Redesigning an antibody Fv against a VOC family protein from Paenibacillus

The target is a VOC family protein from Paenibacillus, and the sequence used here may be one domain of it.

Target sequence: MLVKGFNHLTINVKNLDKSLDFYTQILGLMIRHKGNKDPYLEWGTAWICLVEQENYSENIERKLGFDHIAFYIEEEYFMDAVKVLQENEVHIVRGPIQRGLGWTINFLDPDGIQLELHTSNLEERMKIWK

Starting antibody, heavy-chain then light-chain variable domain: VH: QVQLQQSGPELVRPGASVKMSCKASGYTFTSYFIHWVKQRPGQALEWIGMIGTKTGIATLNQKFRGKATLNVDKSSNTAYMQLSSLTSEDSAVYYCARYSALKLYWGQGTTLTVSS VL: DIQMTQSPASLSASVGETVTITCRASENIGLLLTWYQQKQGKSPQLLVYNADDLAEGVPSRFSGSGSGTQFSLKINSLQPEDFGGYFCQHIQNRILTFGGGTKLEVK

Modelled complex:
Amino acid sequence: MLVKGFNHLTINVKNLDKSLDFYTQILGLMIRHKGNKDPYLEWGTAWICLVEQENYSENIERKLGFDHIAFYIEEEYFMDAVKVLQENEVHIVRGPIQRGLGWTINFLDPDGIQLELHTSNLEERMKIWK
Amino acid sequence: QVQLQQSGPELVRPGASVKMSCKASGYTFTSYFIHWVKQRPGQALEWIGMIGTKTGIATLNQKFRGKATLNVDKSSNTAYMQLSSLTSEDSAVYYCARYSALKLYWGQGTTLTVSS
Amino acid sequence: DIQMTQSPASLSASVGETVTITCRASENIGLLLTWYQQKQGKSPQLLVYNADDLAEGVPSRFSGSGSGTQFSLKINSLQPEDFGGYFCQHIQNRILTFGGGTKLEVK
């Protein structure tokens, strides 16, 4: 099985208008396709879909399963991103914190989906592991 | 029925300061940022800055640093903008606006005339 | 910073004509482009948002189109109340950017 990499993420959201304000205005994602309540957003090279699901239960408890997803950001832009998150009153779960040679910050979207910005990659992380 | 009610027209002398207001109603004031925009007669709109209504933290266009100061009073659901060291270049209509759901909701504007 | 270049700056037309106003963004902004009407001495009135979504209460003779860097507002079959100012707007990271405006005058 020859997989080429990550293709896209789909996120269920309770209120699409609120989520679009967050993803486009705080995080800076570009709207590429509007859809019928399922827009396609672009974040650097990442393809993210939002799907409005008004009646789904909120994910506010710690459970087995998906914890968070991380996106790559160049180190020179990391502290500006931290400032943007703080100034826009985004819920910070943890960070900014150093992880090996990289920096991370973890935060929540409007529905409690945990996102992370990370300045390093797996190859760099492995260099310091003993 | 979102409303942004701005204070009345101002006539001031060069070198003075002025403070104008933007009172919000029909929504939860602390849930949305307030933007301020300048429009000189016959000219394009210019973004002055925005203020977080929960925290009182302002972000200004670099062009307006030292000219404009933004504040909020949560108890009265009112945003304020102060303009200092007024010149004829500051004569304009000033709008406040709220951004939500990919749209702006505008106040009616405050006319400032700086006259010698 | 993103710059919005709007054209034409002024336009003369007669009732019943069809006109088109354009905005060009200095870089790709996706679909997040908004059009406003502004009558003399009045606050802006929303026409189209998200490139081609018609705002509530706006007549269907108004339409928006475009994506990326090139956007248009079209007004079919002009009515007397359509004369006035028009401008485009983009918002990125809560920073507002405006087009230079178009003055639509009766011929």

Every structure, contact and outcome below was computed, not measured: the effect of each change was read from how a structure prediction model rated the resulting interface, and whether any of these antibodies really binds is unknown. Residues are numbered sequentially along each chain as shown.

The first round made one change to the starting antibody, light-chain p.Leu31Asn, in the first light-chain CDR. The predicted effect was strongly negative, and the starting antibody remained the running best. Leu31 had lain along the target strand, touching target Ile31, Arg32, His33 and Lys34, and its backbone was hydrogen-bonded to the backbone of target Ile31. With Asn31 the model no longer settled on a trustworthy binding arrangement. A likely reason is that a polar side chain is a poor substitute for a greasy one beside target Ile31.

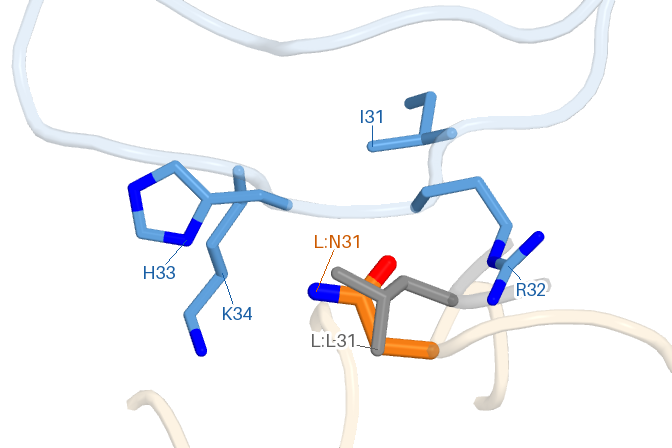
Light-chain p.Leu31Asn beside target Ile31, Arg32, His33 and Lys34, with the old side chain in gray, the new one in orange and the target's residues in blue. Each close-up shows one of several predicted models, with close polar atoms joined by dashes; the description keeps to bonds found in a majority of the models.

Next came light-chain p.Asp52Ser, in the second light-chain CDR. It was predicted to be harmless, neither helping nor hurting to any real degree, and it was not carried forward. Asp52 had formed a salt bridge with target Lys34; Ser52 replaced it with a hydrogen bond to the same lysine. The neighboring light-chain Asp53 also paired with target Lys34, which may be why losing one negative charge cost so little.

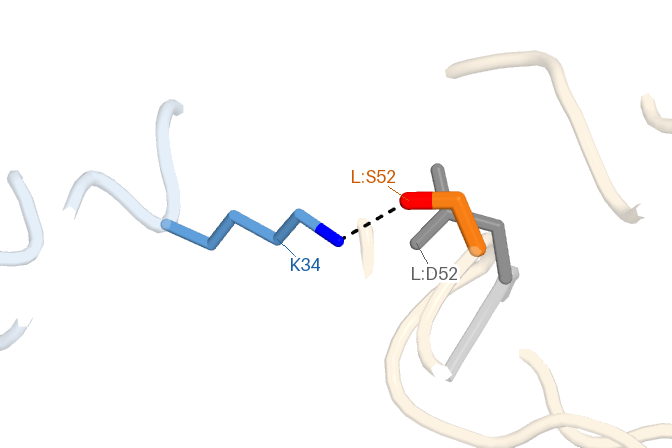
Light-chain p.Asp52Ser facing target Lys34.

The following round paired heavy-chain p.Ala101Ser, in the third heavy-chain CDR, with light-chain p.Arg94Asn, in the third light-chain CDR. Together they brought a predicted gain, and the pair became the running best. Heavy-chain residue 101 kept its contact with target Asp17 and its backbone hydrogen bond to target Asp21. Light-chain Arg94 had touched target Gln25 and reached target Asn88 with a hydrogen bond; Asn94 kept only the backbone hydrogen bond to Gln25. Heavy-chain Ile57 now rested against target Glu87. On balance the contacts do not explain the gain, and this round could not say which change produced it.

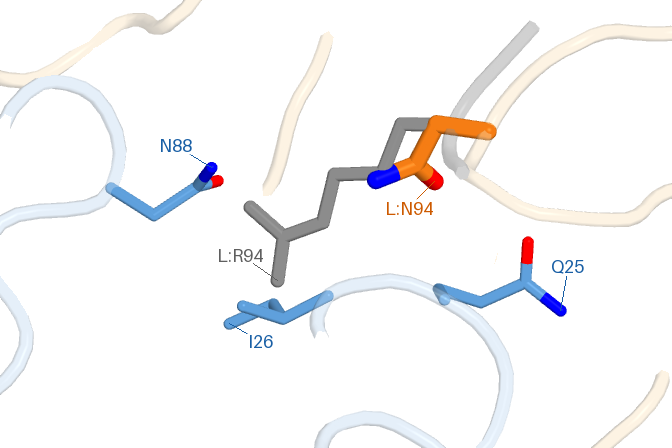
Light-chain p.Arg94Asn near target Gln25, Ile26 and Asn88.

Light-chain p.Leu32Met, one position along from Leu31, was then tried on that pair. Computed binding went up, and Met32 was carried forward. Leu32 had made only marginal contact with target Gln25, whereas Met32 lay against target Thr24, Met30 and Ile31. Light-chain Asn93 also gained a backbone-to-backbone hydrogen bond with target Thr24, while heavy-chain Phe33 lost its contact with target Asn88. The likely benefit is that methionine, long and nonpolar, covered more of this mostly greasy patch.

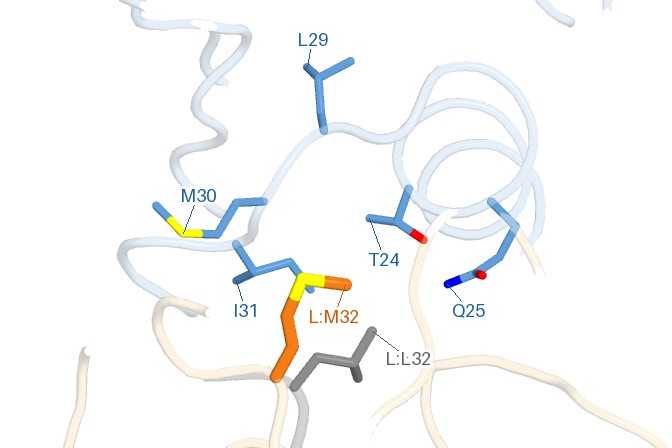
Light-chain p.Leu32Met near target Thr24, Gln25, Leu29, Met30 and Ile31.

Heavy-chain p.Ser101Ala reversed one half of the earlier pair. The predicted effect was close to nil, so Ser101 stayed in the running best. The serine side chain had hydrogen-bonded to target Asp17, and alanine gave that up, but the contact with Asp17 and the backbone hydrogen bond to target Asp21 both survived. That side-chain bond therefore seems to have added little. The result also hints that the earlier gain owed more to light-chain Asn94, though the background had changed in between.

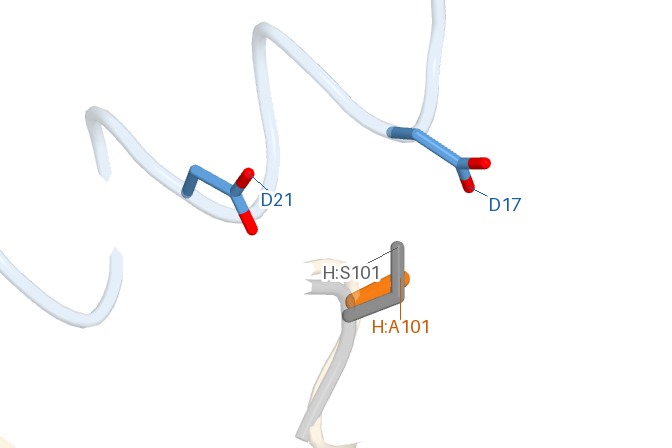
Heavy-chain p.Ser101Ala near target Asp17 and Asp21.

Light-chain p.Gln92Asp moved attention to the middle of the third light-chain CDR. It was predicted to be very harmful, and Gln92 was kept. The glutamine side chain had hydrogen-bonded to the backbone of target Gly28 and Leu29 and rested against Gly28. With Asp92 the model offered no dependable placement of the antibody. Aspartate is shorter and negatively charged, so it probably could not replace what the neutral glutamine did there.

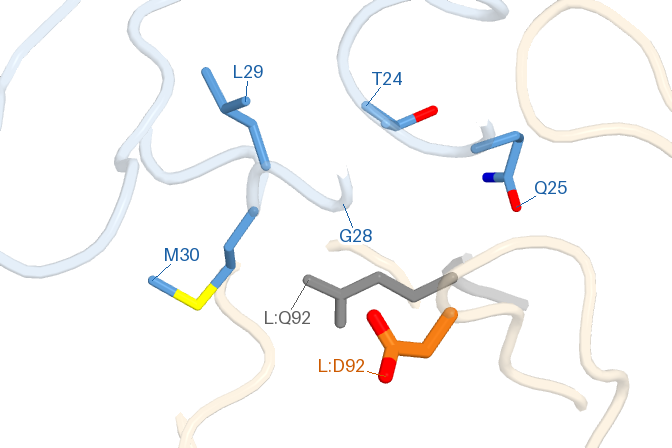
Light-chain p.Gln92Asp, laid onto the earlier design's pose, near target Thr24, Gln25, Gly28, Leu29 and Met30.

One residue back in the same loop, light-chain p.Ile91Asp was tested. Computed binding went down sharply, and the running best did not change. Ile91 had held target Gln25 through a backbone hydrogen bond; Asp91 bonded to the same glutamine with its side chain instead. Light-chain Asn93 lost its own backbone bond to Gln25, while heavy-chain Leu102 picked up a contact with target Leu20. Placing a charge where a greasy side chain had been is the likeliest cost, since a hydrogen bond to Gln25 was still present.

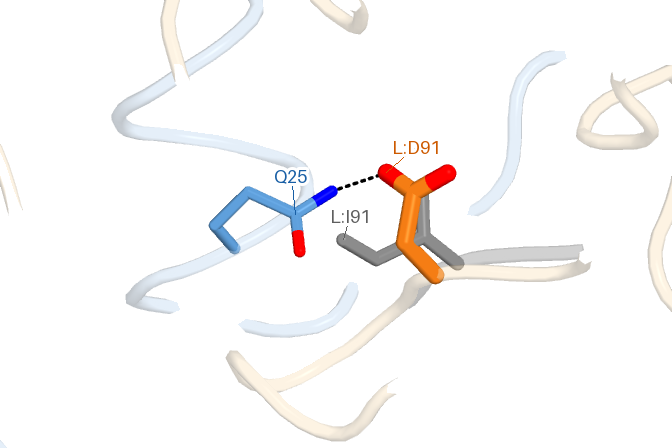
Light-chain p.Ile91Asp facing target Gln25.

Light-chain p.Leu31Ile returned to the position tested first. It gave a predicted gain, and Ile31 joined the running best. The backbone pairing with target Ile31 was kept, as were the contacts with target His33 and Lys34; contact with target Arg32 was exchanged for contact with the Ile31 side of the strand. Heavy-chain Ser100 also gained a hydrogen bond to target Asp21. Isoleucine kept the greasy character that asparagine lacked, but the contacts are too similar to show why it surpassed leucine.

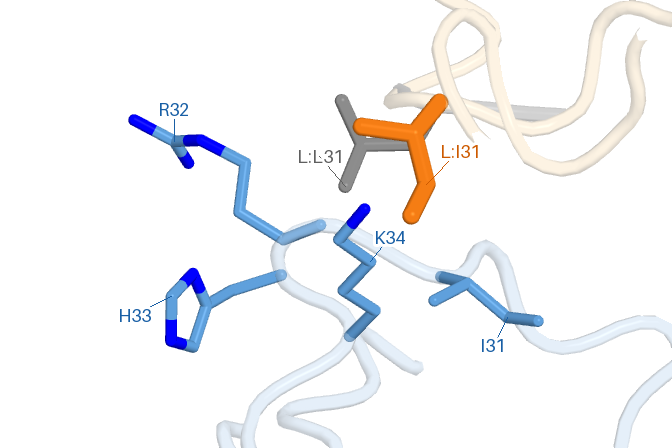
Light-chain p.Leu31Ile beside target Ile31, Arg32, His33 and Lys34.

A broader round combined heavy-chain p.Tyr32Ile and p.Ile57Arg with light-chain p.Ile31Leu and p.Asp52Ser. The set was predicted to be strongly harmful, and none of it was kept. Heavy-chain Tyr32 had only grazed target Asp21, and Ile32 made no lasting contact. Arg57 added a salt bridge with target Glu87 to the contact Ile57 already had. Leu31 recovered target Arg32, and Ser52 again traded the salt bridge with target Lys34 for a hydrogen bond. Heavy-chain Ser100 lost its bond to target Asp21, and light-chain Gln92 lost its bond to the backbone of target Leu29. The contacts do not account for so large a loss, and no single change can be blamed, although the new salt bridge evidently did not rescue the set.

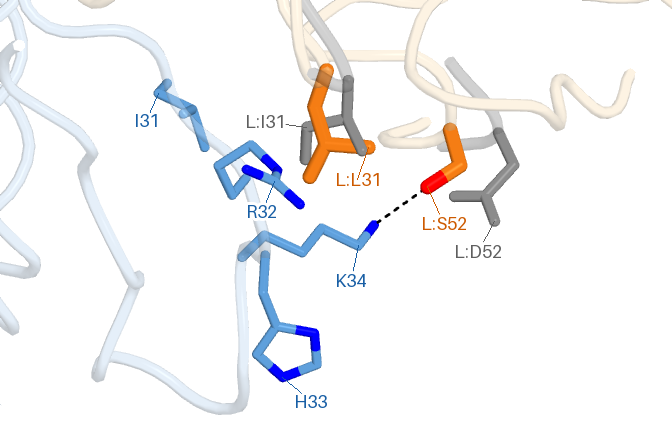
Light-chain p.Ile31Leu and p.Asp52Ser near target Ile31, Arg32, His33 and Lys34.

Heavy-chain p.Thr53Leu and p.Thr55Gly, both in the second heavy-chain CDR, were made together. No meaningful difference was predicted, and both threonines stayed. Residue 53 had no steady contact with the target before or after. Thr55 had rested against target Glu89, which Gly55 scarcely reached. The small outcome suggests that this contact at the edge mattered little.

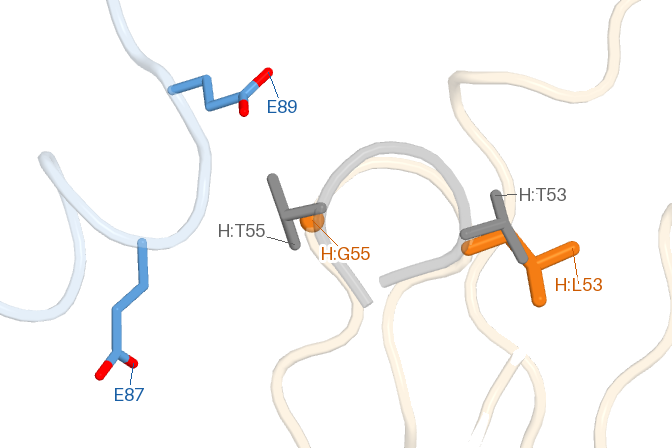
Heavy-chain p.Thr55Gly and p.Thr53Leu near target Glu87 and Glu89.

Heavy-chain p.Thr53Leu was then tried alone. The result was again essentially level with the running best, which was left as it was. Neither side chain at position 53 touched the target, which fits the neutral outcome, although heavy-chain Lys54 lost its contact with target Glu89 and the bonds from heavy-chain Ser100 and light-chain Gln92 to target Asp21 and Leu29 disappeared.

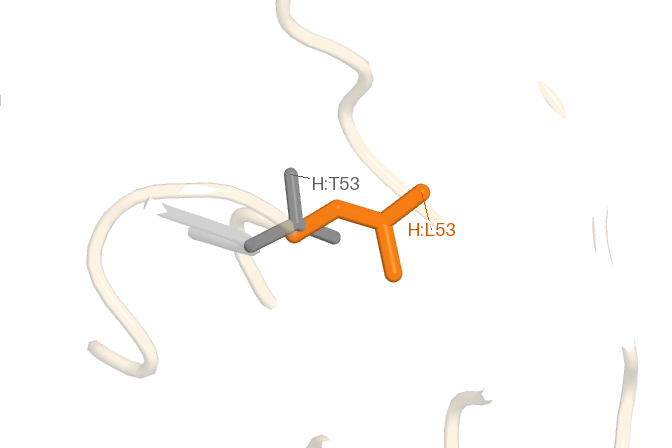
Heavy-chain p.Thr53Leu, with no target residue close enough to be drawn.

Heavy-chain p.Leu102Pro changed the third heavy-chain CDR. The predicted effect was heavily negative, and Leu102 was retained. The leucine had lain against target Ile31; with Pro102 the model found no binding arrangement it could stand behind. Proline restricts the backbone, so it may have disturbed the loop's shape as well as removing the leucine side chain.

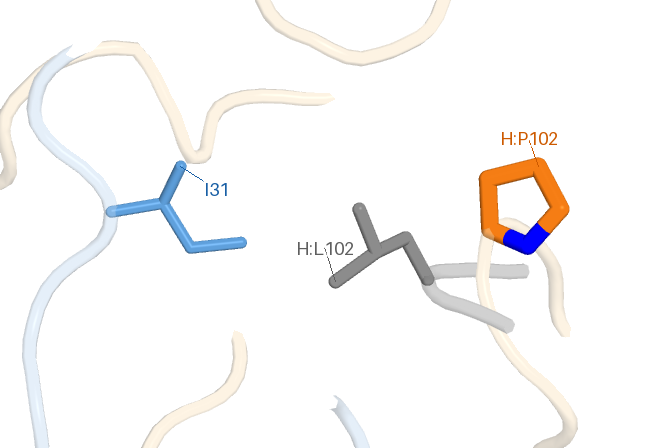
Heavy-chain p.Leu102Pro, laid onto the earlier design's pose, near target Ile31.

Heavy-chain p.Thr55Tyr put a large aromatic residue where glycine had been tried. It was predicted to be harmful, and Thr55 stayed. Tyr55 swapped the contact with target Glu89 for a hydrogen bond to target Asp21 and contacts with target Asp21, Gln25 and Ile26. Elsewhere, light-chain Asp53 lost both its contact and its salt bridge with target Lys34, and light-chain Gln92 lost its bond to target Leu29. The bulk of tyrosine probably forced a shift that cost more than its new contacts returned.

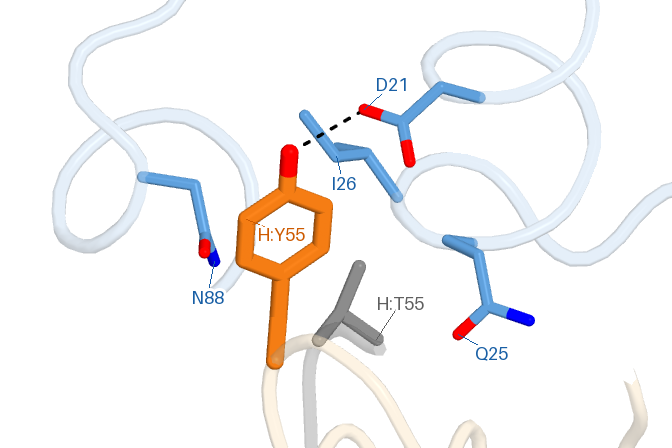
Heavy-chain p.Thr55Tyr, with the old binder laid onto the new pose, near target Asp21, Gln25, Ile26 and Asn88.

Heavy-chain p.Ile34Met, in the first heavy-chain CDR, followed. It was predicted to be neutral, and Ile34 remained for the time being. Neither residue had a steady contact with the target, and both are nonpolar, so little change is unsurprising. Heavy-chain Lys54 did lose its contact with target Glu89.

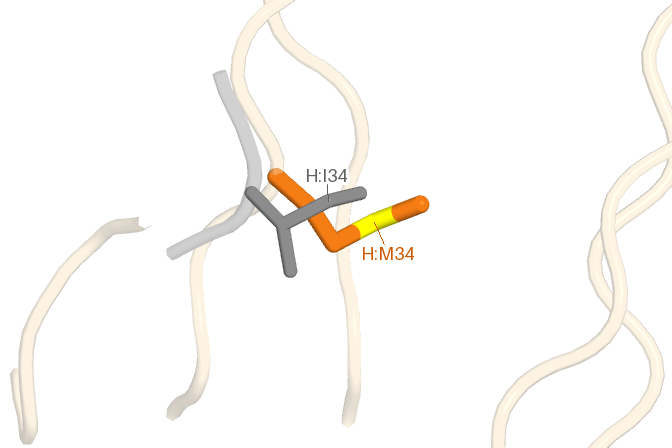
Heavy-chain p.Ile34Met, with no target residue close enough to be drawn.

Light-chain p.Asn93Ser was tried next. Computed binding hardly moved, and Asn93 was kept. This residue had met target Thr24 and Gln25 through backbone hydrogen bonds, and Ser93 preserved both. Since the backbone did the work, the side chain could probably change at little cost, even though light-chain Gln92 lost its bond to target Leu29.

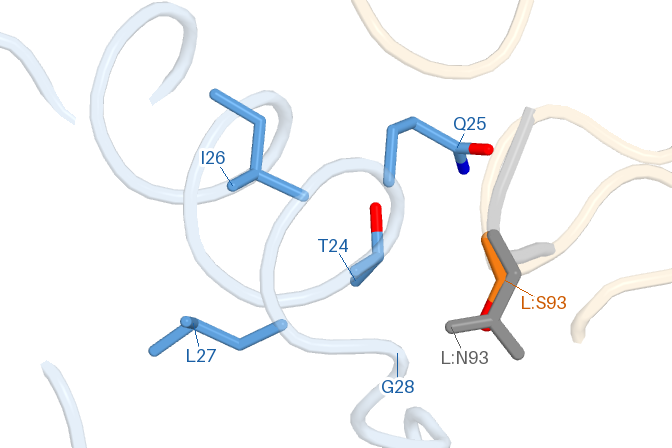
Light-chain p.Asn93Ser near target Thr24, Gln25, Ile26, Leu27 and Gly28.

Another round joined four heavy-chain changes: p.Ile34Met, p.Thr53Leu, p.Thr55Gly and p.Tyr99Asn. The set was predicted to be helpful, and all four entered the running best. Residues 34 and 53 still had no steady contact, and Gly55 barely met target Glu89. Tyr99 had touched and hydrogen-bonded to target Gln25; Asn99 bonded to target Asp21 instead. Heavy-chain Phe33 came to rest against target Ile26 and Asn88, and light-chain Gln92 gained a backbone hydrogen bond to Gln25. Because the other three changes had been neutral alone or as a pair, Asn99 is the likeliest source of the gain, perhaps because its smaller side chain made room for Phe33. It was never tested alone, so a combined effect remains possible.

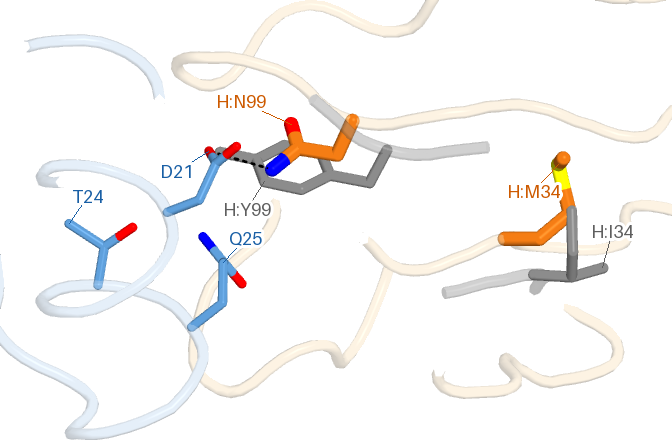
Heavy-chain p.Tyr99Asn and p.Ile34Met near target Asp21, Thr24 and Gln25.

Heavy-chain p.Phe33Ile was paired with light-chain p.Ile29Asp. A large predicted loss followed, and neither was carried forward. Phe33 had rested against target Ile26 and Asn88, while light-chain Ile29 had only brushed target Met30 and Ile31. With both changed, the model gave no arrangement worth trusting. Losing the aromatic ring and placing a charge near greasy target residues could each have contributed, and this round cannot separate them.

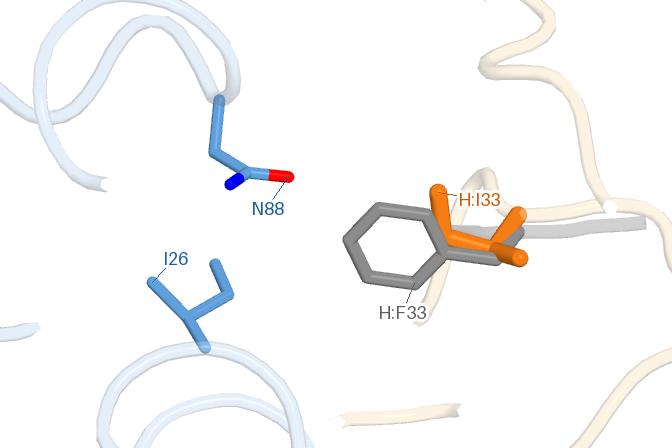
Heavy-chain p.Phe33Ile, laid onto the earlier design's pose, near target Ile26 and Asn88.

The overall best was therefore the antibody carrying heavy-chain Met34, Leu53, Gly55, Asn99 and Ser101 with light-chain Ile31, Met32 and Asn94. Its predicted interface was rated far better than that of the starting antibody.

Final antibody, heavy-chain then light-chain variable domain: VH: QVQLQQSGPELVRPGASVKMSCKASGYTFTSYFMHWVKQRPGQALEWIGMIGLKGGIATLNQKFRGKATLNVDKSSNTAYMQLSSLTSEDSAVYYCARNSSLKLYWGQGTTLTVSS VL: DIQMTQSPASLSASVGETVTITCRASENIGIMLTWYQQKQGKSPQLLVYNADDLAEGVPSRFSGSGSGTQFSLKINSLQPEDFGGYFCQHIQNNILTFGGGTKLEVK

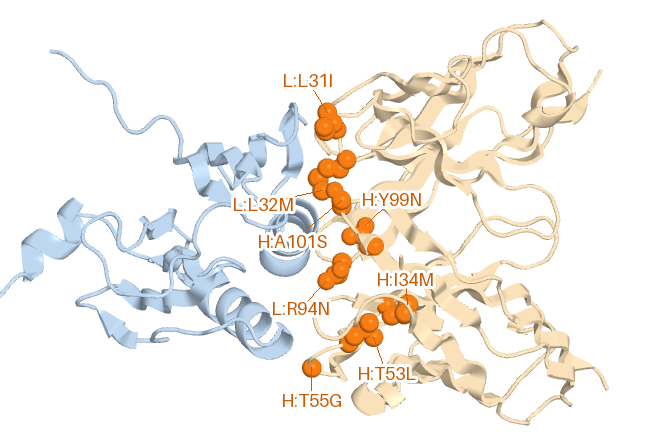
The whole final complex, with the target in pale blue, the binder in pale orange and the side chains that differ from the start as orange spheres.

For this target, the predictions favor a light chain that lays greasy side chains along the strand from target Met30 to His33. Position 31 wants a nonpolar residue, with isoleucine ahead of leucine and asparagine strongly disfavored, and position 32 favors methionine over leucine. Light-chain Ile91 and Gln92 should be kept near target Gln25 and Gly28, since aspartate at either was predicted to be very costly. Position 93 works through its backbone and tolerates serine. Asparagine at 94 looks preferable to arginine, though it arrived with another change. Near target Lys34, light-chain Asp52 can become serine at little predicted cost while Asp53 remains; Asp53 itself was never varied.

On the heavy chain, the predictions favor keeping Leu102 against target Ile31 and avoiding proline there. Phe33 looks worth keeping, and Asn99 looks better than tyrosine, but both readings rest on combined changes. Position 101 accepts serine or alanine, and positions 34 and 53 accept the nonpolar swaps tried. Position 55 should stay small: threonine and glycine look interchangeable, while tyrosine was predicted to hurt. Above all, a new contact or salt bridge should not be taken as progress by itself, because several changes that gained one were still predicted to weaken the interface as a whole.